# Editing a minibinder against a dioxygenase ferredoxin subunit

The surface this minibinder covers is a patch of strands and loops, with a short helix at one side, where hydrophobic side chains lie among acidic ones. It belongs to the ferredoxin subunit of 3-phenylpropionate/cinnamic acid dioxygenase from Planctomycetota.

Target sequence: MNDFHSVGPTTDFPDPSSQLVEVDEIAVVLIHAAGHFYALDDVCTHDGGPLSDGDLCVEEATPTIACPRHGAQFALADGAAVTMPATKATQAHEVKVEGGQVYVRLCDSHANTRK

Starting binder, 67 residues: SRRLRRRNEYYYKTYKAKYDAQKAKLEAFEKANPGLSSEAEPIRRYLKHKLKKLERKYRFYERKWLQ

In silico complex, binder last:
Amino acid sequence: MNDFHSVGPTTDFPDPSSQLVEVDEIAVVLIHAAGHFYALDDVCTHDGGPLSDGDLCVEEATPTIACPRHGAQFALADGAAVTMPATKATQAHEVKVEGGQVYVRLCDSHANTRK
Amino acid sequence: SRRLRRRNEYYYKTYKAKYDAQKAKLEAFEKANPGLSSEAEPIRRYLKHKLKKLERKYRFYERKWLQ
């Protein structure tokens, strides 16, 4: 089980926003939207590029972030690929807020493969 | 890997260029709006927020590119 890492005060992450943060040397997109925090790998599984420039779509029943290059949408809650051209999920990570700070814990399976 | 290093260099250069452009935009805004103003502060805050987003990106890719 990985540890929670502080990524900064909640004031760094207004609602709505998405930003790259580094967690244990991994690029993570931290998303604050509609009163919730989410964390995904900052990678589109279609082309391998970053998601953090993508648009947030929070008016729908399933909130998403859209890859800025080809528009593949990923669900914020679990990273599931919602639209083509992506067919594989990007990894979701755990987020908590404690004492005015935002923390991220990488999913066990992902954190162990970077060596 | 050499492929990952080239990719990190590409994103570093891309986001550094965007950061430099955003920094120039903020500086131009501050020059055009000297002093404290209730009308200018929300815009200054927005421009600074965008600048910080780009800074996080270019610094991450710089570290990965240069080790």

The target's strands present S18, Q19, L20, E22 and A27, its helix presents D12, and its loops add F13, P14, E25, G48, P50, S52 and D53. The binder meets them with two helices, mainly the second.

All structures here are models, and every effect on binding comes from calculation rather than experiment. Each design is made from, and compared with, the best one so far, called the baseline.

## F60N

Binder F60, in helix 2, rests against target L20, E22 and A27. Of the baseline and the F60N variant, the baseline is predicted to be the far better binder. The variant cannot be placed reliably on the target. A small, polar asparagine probably cannot cover the hydrophobic surface that lies under the phenyl ring.

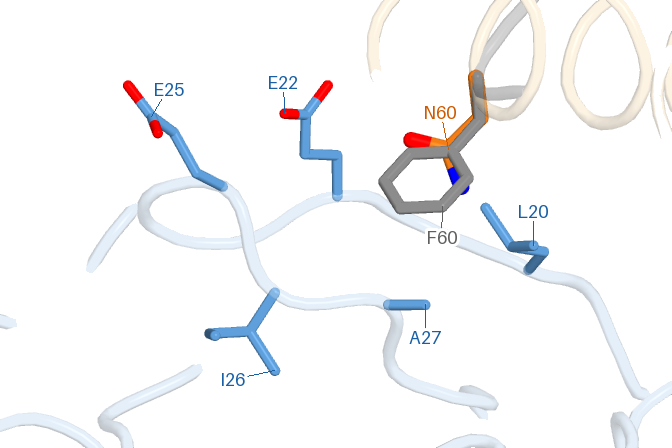
F60N laid onto the earlier pose, with the old side chain gray, the new one orange, and target L20, E22, E25, I26 and A27 blue. Here and below, any dashes link polar atoms that lie close in one sampled model; only those that persist from model to model count as bonds in the text.

## R63K

Binder R63, near the end of helix 2, forms a salt bridge with target E22. R63K is expected to raise affinity, and this design becomes the baseline. Lysine keeps the bridge, while binder K52 gains packing against target D12. The smaller charged group may fit better beside E22, though the contacts show no clear cause.

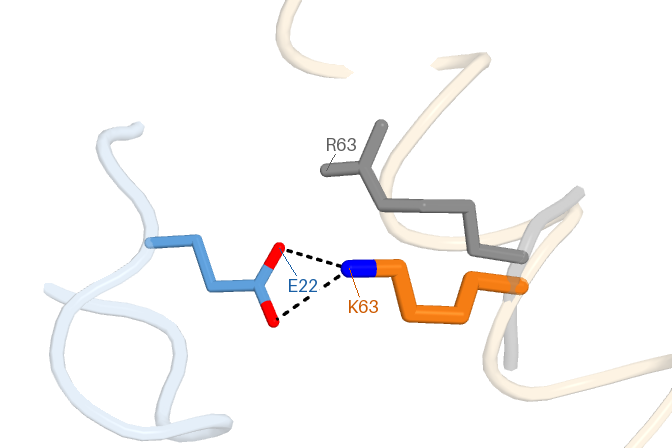
R63K beside target E22.

## K52R/K57R/Y61F

In helix 2, binder K52 and K57 form salt bridges with target D12 and D53 respectively, and both K57 and Y61 lie against target L20. Predicted binding moves sharply downward, so the edits are dropped. No dependable binding arrangement emerges. Each edit looks conservative, but their individual effects cannot be separated.

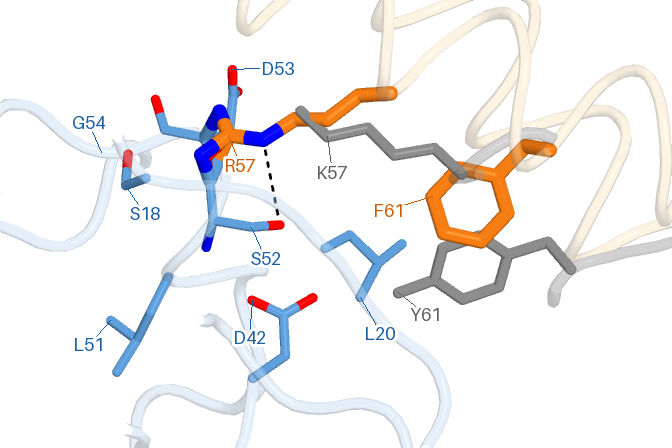
K57R and Y61F among target residues including S18, L20, S52 and D53.

## K57Q

Binder K57 lies against target L20 and pairs with the charge of D53. With K57Q introduced, computed affinity rises, and the edit joins R63K in the baseline.

Glutamine hydrogen-bonds to target S52 and D53. Elsewhere, binder K53 gains a hydrogen bond to the backbone of target S52, and binder K52 loses its packing against D12. An amide can both donate and accept hydrogen bonds, which may suit this loop better than a charge does.

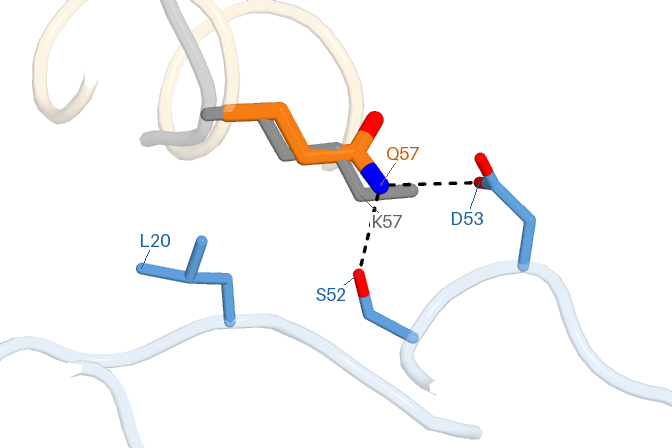
K57Q with target L20, S52 and D53.

## H49Y/F60L/Y61M

Along helix 2, binder H49 leans on target P14, F60 covers target L20, E22 and A27, and Y61 grazes target L20 and P50. For this variant, predicted binding strength shrinks greatly, and the baseline stands. The model finds no trustworthy placement. Given F60N, loss of the ring at 60 is a plausible cause, but the other edits may contribute.

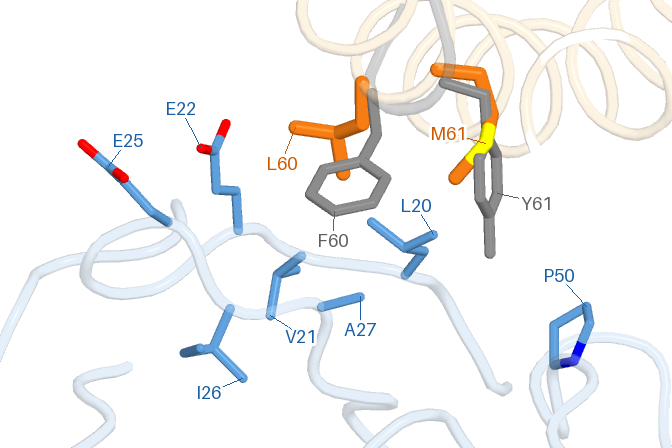
F60L and Y61M laid onto the earlier pose, near target L20, E22, A27 and P50.

## K52M

Binder K52 makes a salt bridge with target D12. Neither the baseline nor the K52M variant is predicted to bind appreciably better, so the baseline is kept. Methionine only brushes D12. The lost bridge seems to be worth little, perhaps because binder R56 also pairs with that aspartate.

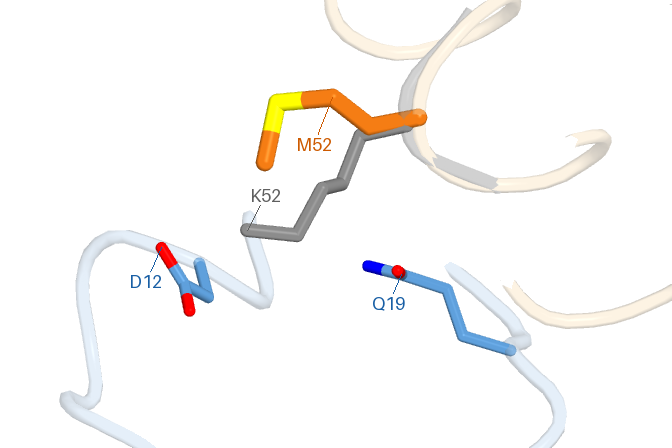
K52M with target D12 and Q19.

## K25I

Binder K25, in helix 1, has no lasting contact with the target. K25I is expected to leave affinity intact and is not adopted. Isoleucine also stays clear of the target, which likely explains why the lost charge goes unnoticed.

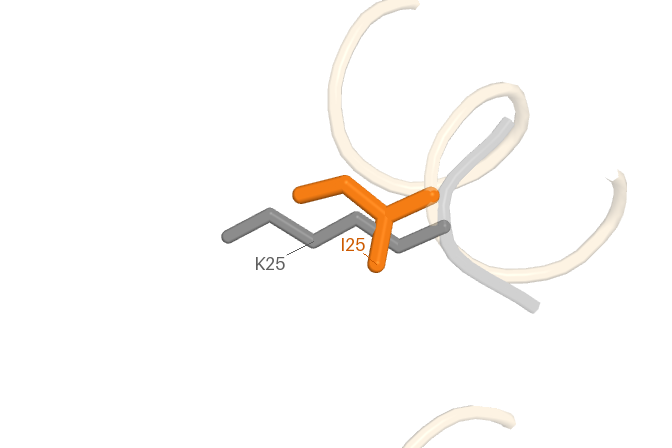
K25I, with no target residue close enough to draw.

## E39A

Binder E39 sits in the loop between the helices and makes no steady target contact. Modelled binding moves in neither direction, and the edit is set aside. Alanine does not engage the target either, so this negative charge is probably too remote from the acidic surface to matter.

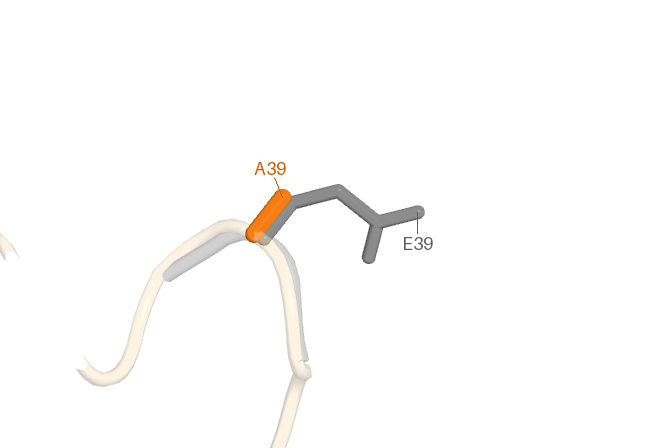
E39A, with no target residue near enough to show.

## R56E

Binder R56, in helix 2, forms a salt bridge with target D12, lies against F13 and Q19, and hydrogen-bonds to Q19. With R56E introduced, predicted affinity falls steeply, so arginine stays. The variant has no reliable bound structure. Glutamate presumably gives up arginine's reach and hydrogen-bond donors while placing a like charge near D12.

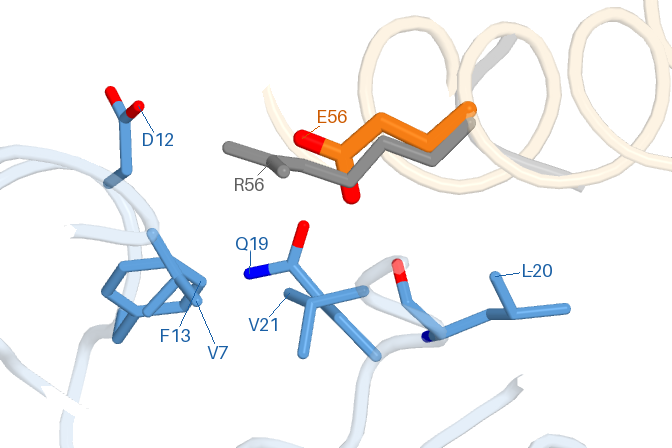
R56E laid onto the earlier pose, near target D12, F13 and Q19.

## Y46D/L51V/K52M

Binder Y46 and L51 are in helix 2 but have no steady hold on the target, while K52 pairs with target D12. For this variant, predicted binding strength grows, and all three edits enter the baseline.

M52 now rests against D12, whereas D46 and V51 remain out of steady contact. K52M alone made little difference, so the gain appears to need at least one of its companions. They may subtly change how the helix sits, but the contacts do not establish this.

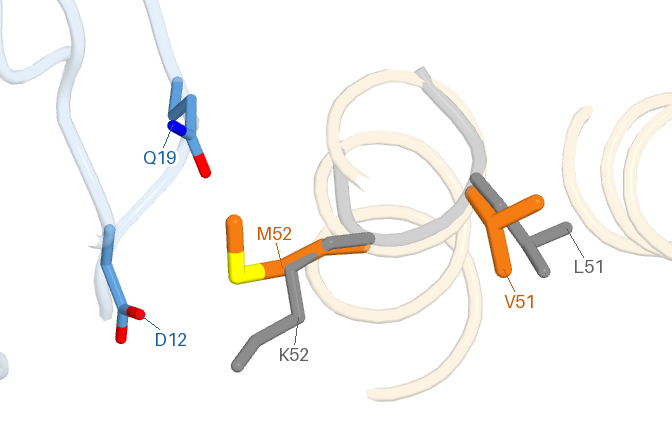
K52M and L51V with target D12 and Q19.

## K53Q/R56I/Q57R

In helix 2, binder K53 hydrogen-bonds to the backbone of target S18 and S52 and lies along Q19. Binder R56 engages target D12, F13 and Q19, and binder Q57 meets target L20, S52 and D53. Of the two designs, the baseline is by far the better predicted binder and is retained. The variant cannot be positioned with confidence. It probably dismantles a cluster of polar contacts, though no single edit can be blamed.

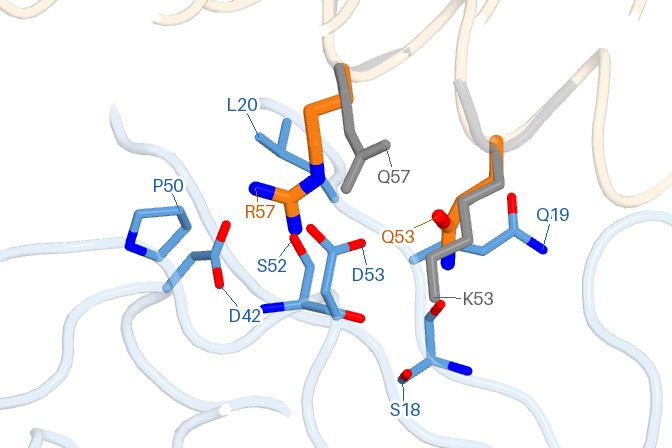
K53Q and Q57R laid onto the earlier pose, near target S18, Q19, S52 and D53.

## R7M/E39A/M52K

Binder R7, in helix 1, hydrogen-bonds to the backbone of target G48. Binder E39 has no steady partner, and M52 rests on target D12. Together, these edits are expected to leave affinity about the same, and none is carried forward. M7 only skims G48, while K52 restores the salt bridge to D12. The bond to G48 appears dispensable, unless the other edits offset its loss.

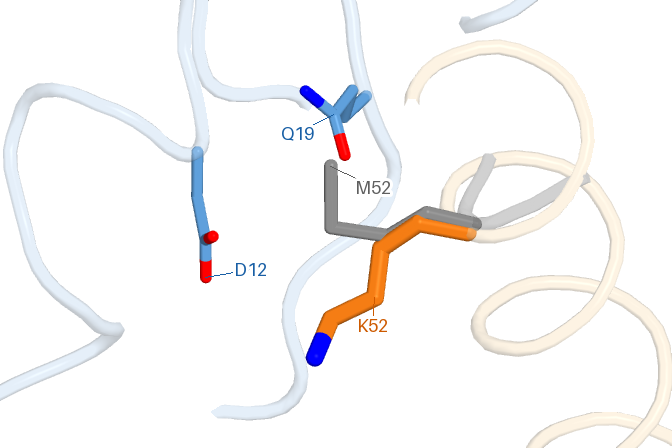
M52K with target D12 and Q19.

## R56F

Binder R56 spans target D12, F13 and Q19, combining charge pairing, packing and hydrogen bonding. Computed binding heads steeply downward with R56F, and the baseline is unchanged. Phenylalanine makes only glancing contact with target Q19 and L20. Hydrophobic bulk seems a poor substitute for a long side chain with a charged tip.

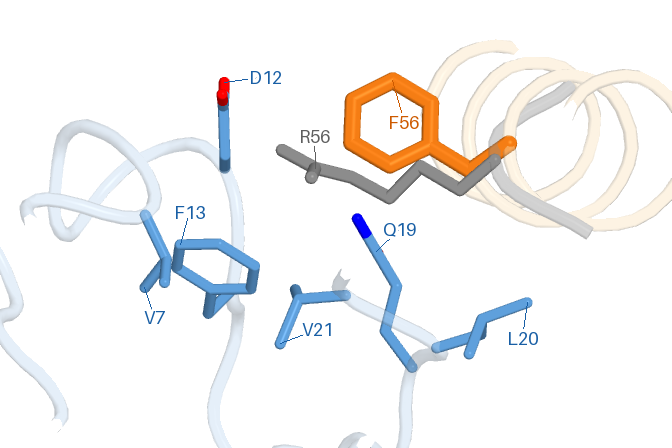
R56F among target residues including D12, F13, Q19 and L20.

## R3E/S37G/M52K

Binder R3 in helix 1 and S37 in the loop lack steady target contacts, and M52 lies against target D12. With these edits introduced, predicted affinity holds steady, so the baseline remains. E3 and G37 find no partners, while K52 both packs against D12 and forms a salt bridge with it. Position 52 again seems to accept either lysine or methionine.

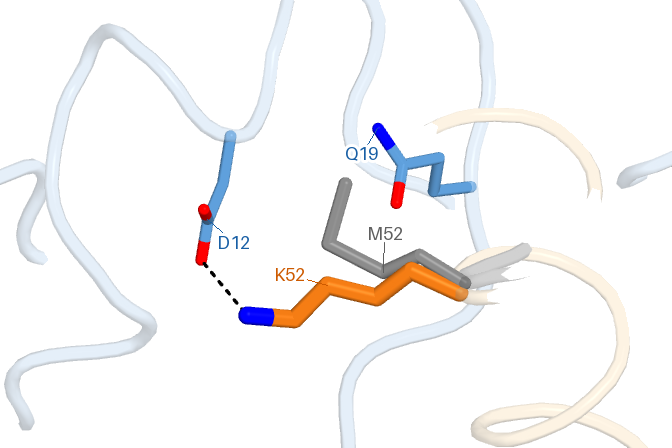
M52K beside target D12 and Q19.

## K53Q

Binder K53 lies along target Q19 and reaches the backbone of S18 and S52. For the K53Q variant, modelled binding strength shrinks drastically, and lysine is kept. No convincing bound arrangement is found. Shorter and uncharged, glutamine probably cannot link those backbone carbonyls as lysine does. The substitution that was favorable at position 57 is thus costly just one helical turn away.

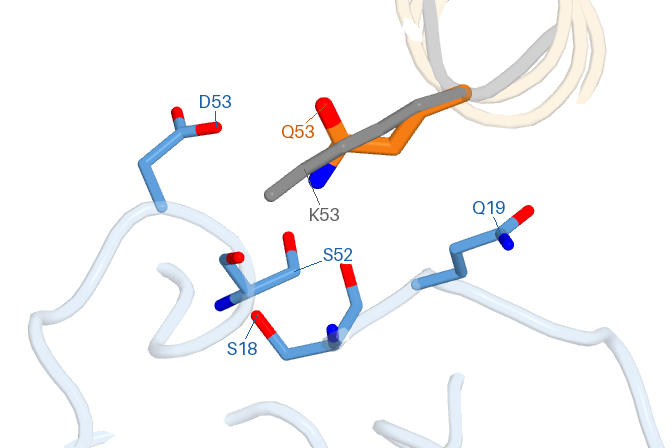
K53Q laid onto the earlier pose, with target S18, Q19, S52 and D53.

## H49V

Binder H49 sits against target P14. Between the baseline and the H49V variant, the prediction strongly favors the baseline, which stays. The variant docks differently, with V49 against target L20. A flat ring packs well on proline, and a short, branched valine may be unable to hold the binder in its former position.

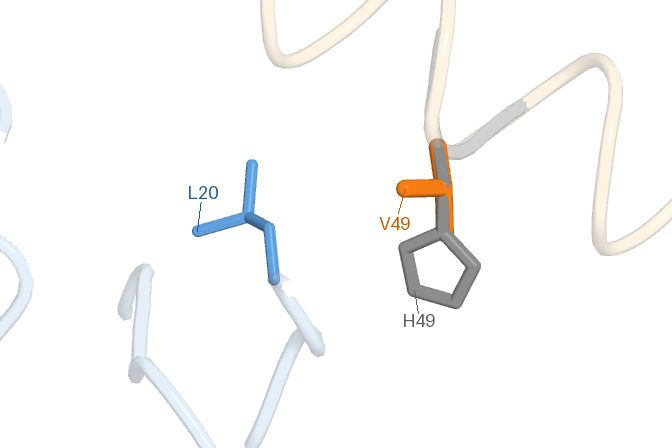
H49V with target L20, the old binder laid onto the new pose.

## R56Y

Binder R56 pairs with target D12 and contacts F13 and Q19. R56Y is expected to lower affinity greatly and is not adopted. Tyrosine instead lies against target L20 and V21 and hydrogen-bonds to the backbone of E22, while binder R7 gains packing against target G48. These new contacts apparently do not repay the loss of those made by arginine.

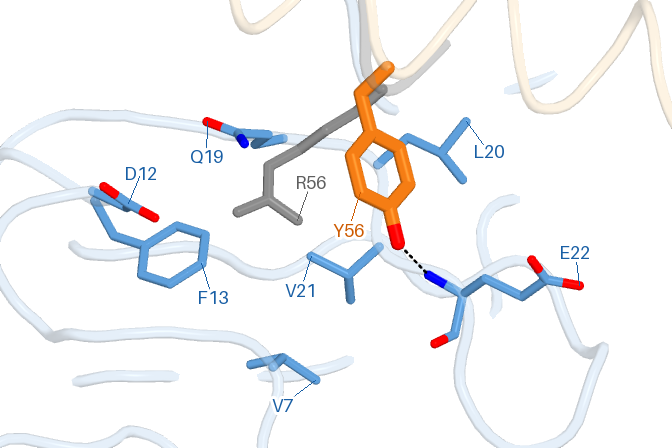
R56Y among target residues including D12, Q19, L20, V21 and E22.

## The final design

The best design carries Y46D/L51V/K52M/K57Q/R63K. It is predicted to bind far better than the starting binder, and its interface is modelled with confidence.

Final sequence: SRRLRRRNEYYYKTYKAKYDAQKAKLEAFEKANPGLSSEAEPIRRDLKHKVMKLERQYRFYEKKWLQ

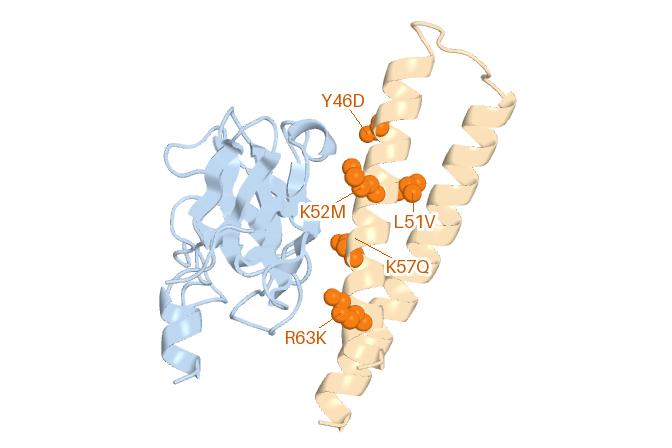
The final complex, with the target pale blue, the binder pale orange, and side chains that differ from the start as orange spheres.

## What this target wants from a binder

The predictions favor an interface carried by binder H49, K53, R56 and F60, along one face of helix 2. They favor a ring at 49 against target P14, lysine at 53 reaching the backbone of target S18 and S52, arginine at 56 across target D12, F13 and Q19, and a large hydrophobic ring at 60 over target L20 and A27. Support is broadest at 56, where glutamate, phenylalanine and tyrosine each cause a large predicted loss.

Around this core, the models prefer glutamine to lysine at 57, facing target S52 and D53, and lysine to arginine at 63, facing target E22. Position 52 takes methionine or lysine, so an acidic target residue does not always need another positive partner. Y46D and L51V are supported only as a group with K52M. Binder Y11, Y15 and K64 contact target P50, D53 and E25 respectively, but their importance is untested, while the edits tried at binder positions 3, 7, 25, 37 and 39 appear to matter little.

The predictions argue against shortening H49 to valine, neutralizing K53 with glutamine, replacing R56, or putting a small polar residue at 60. They also suggest caution with arginine at 57, which appears only alongside other edits, both times in designs expected to bind far more weakly.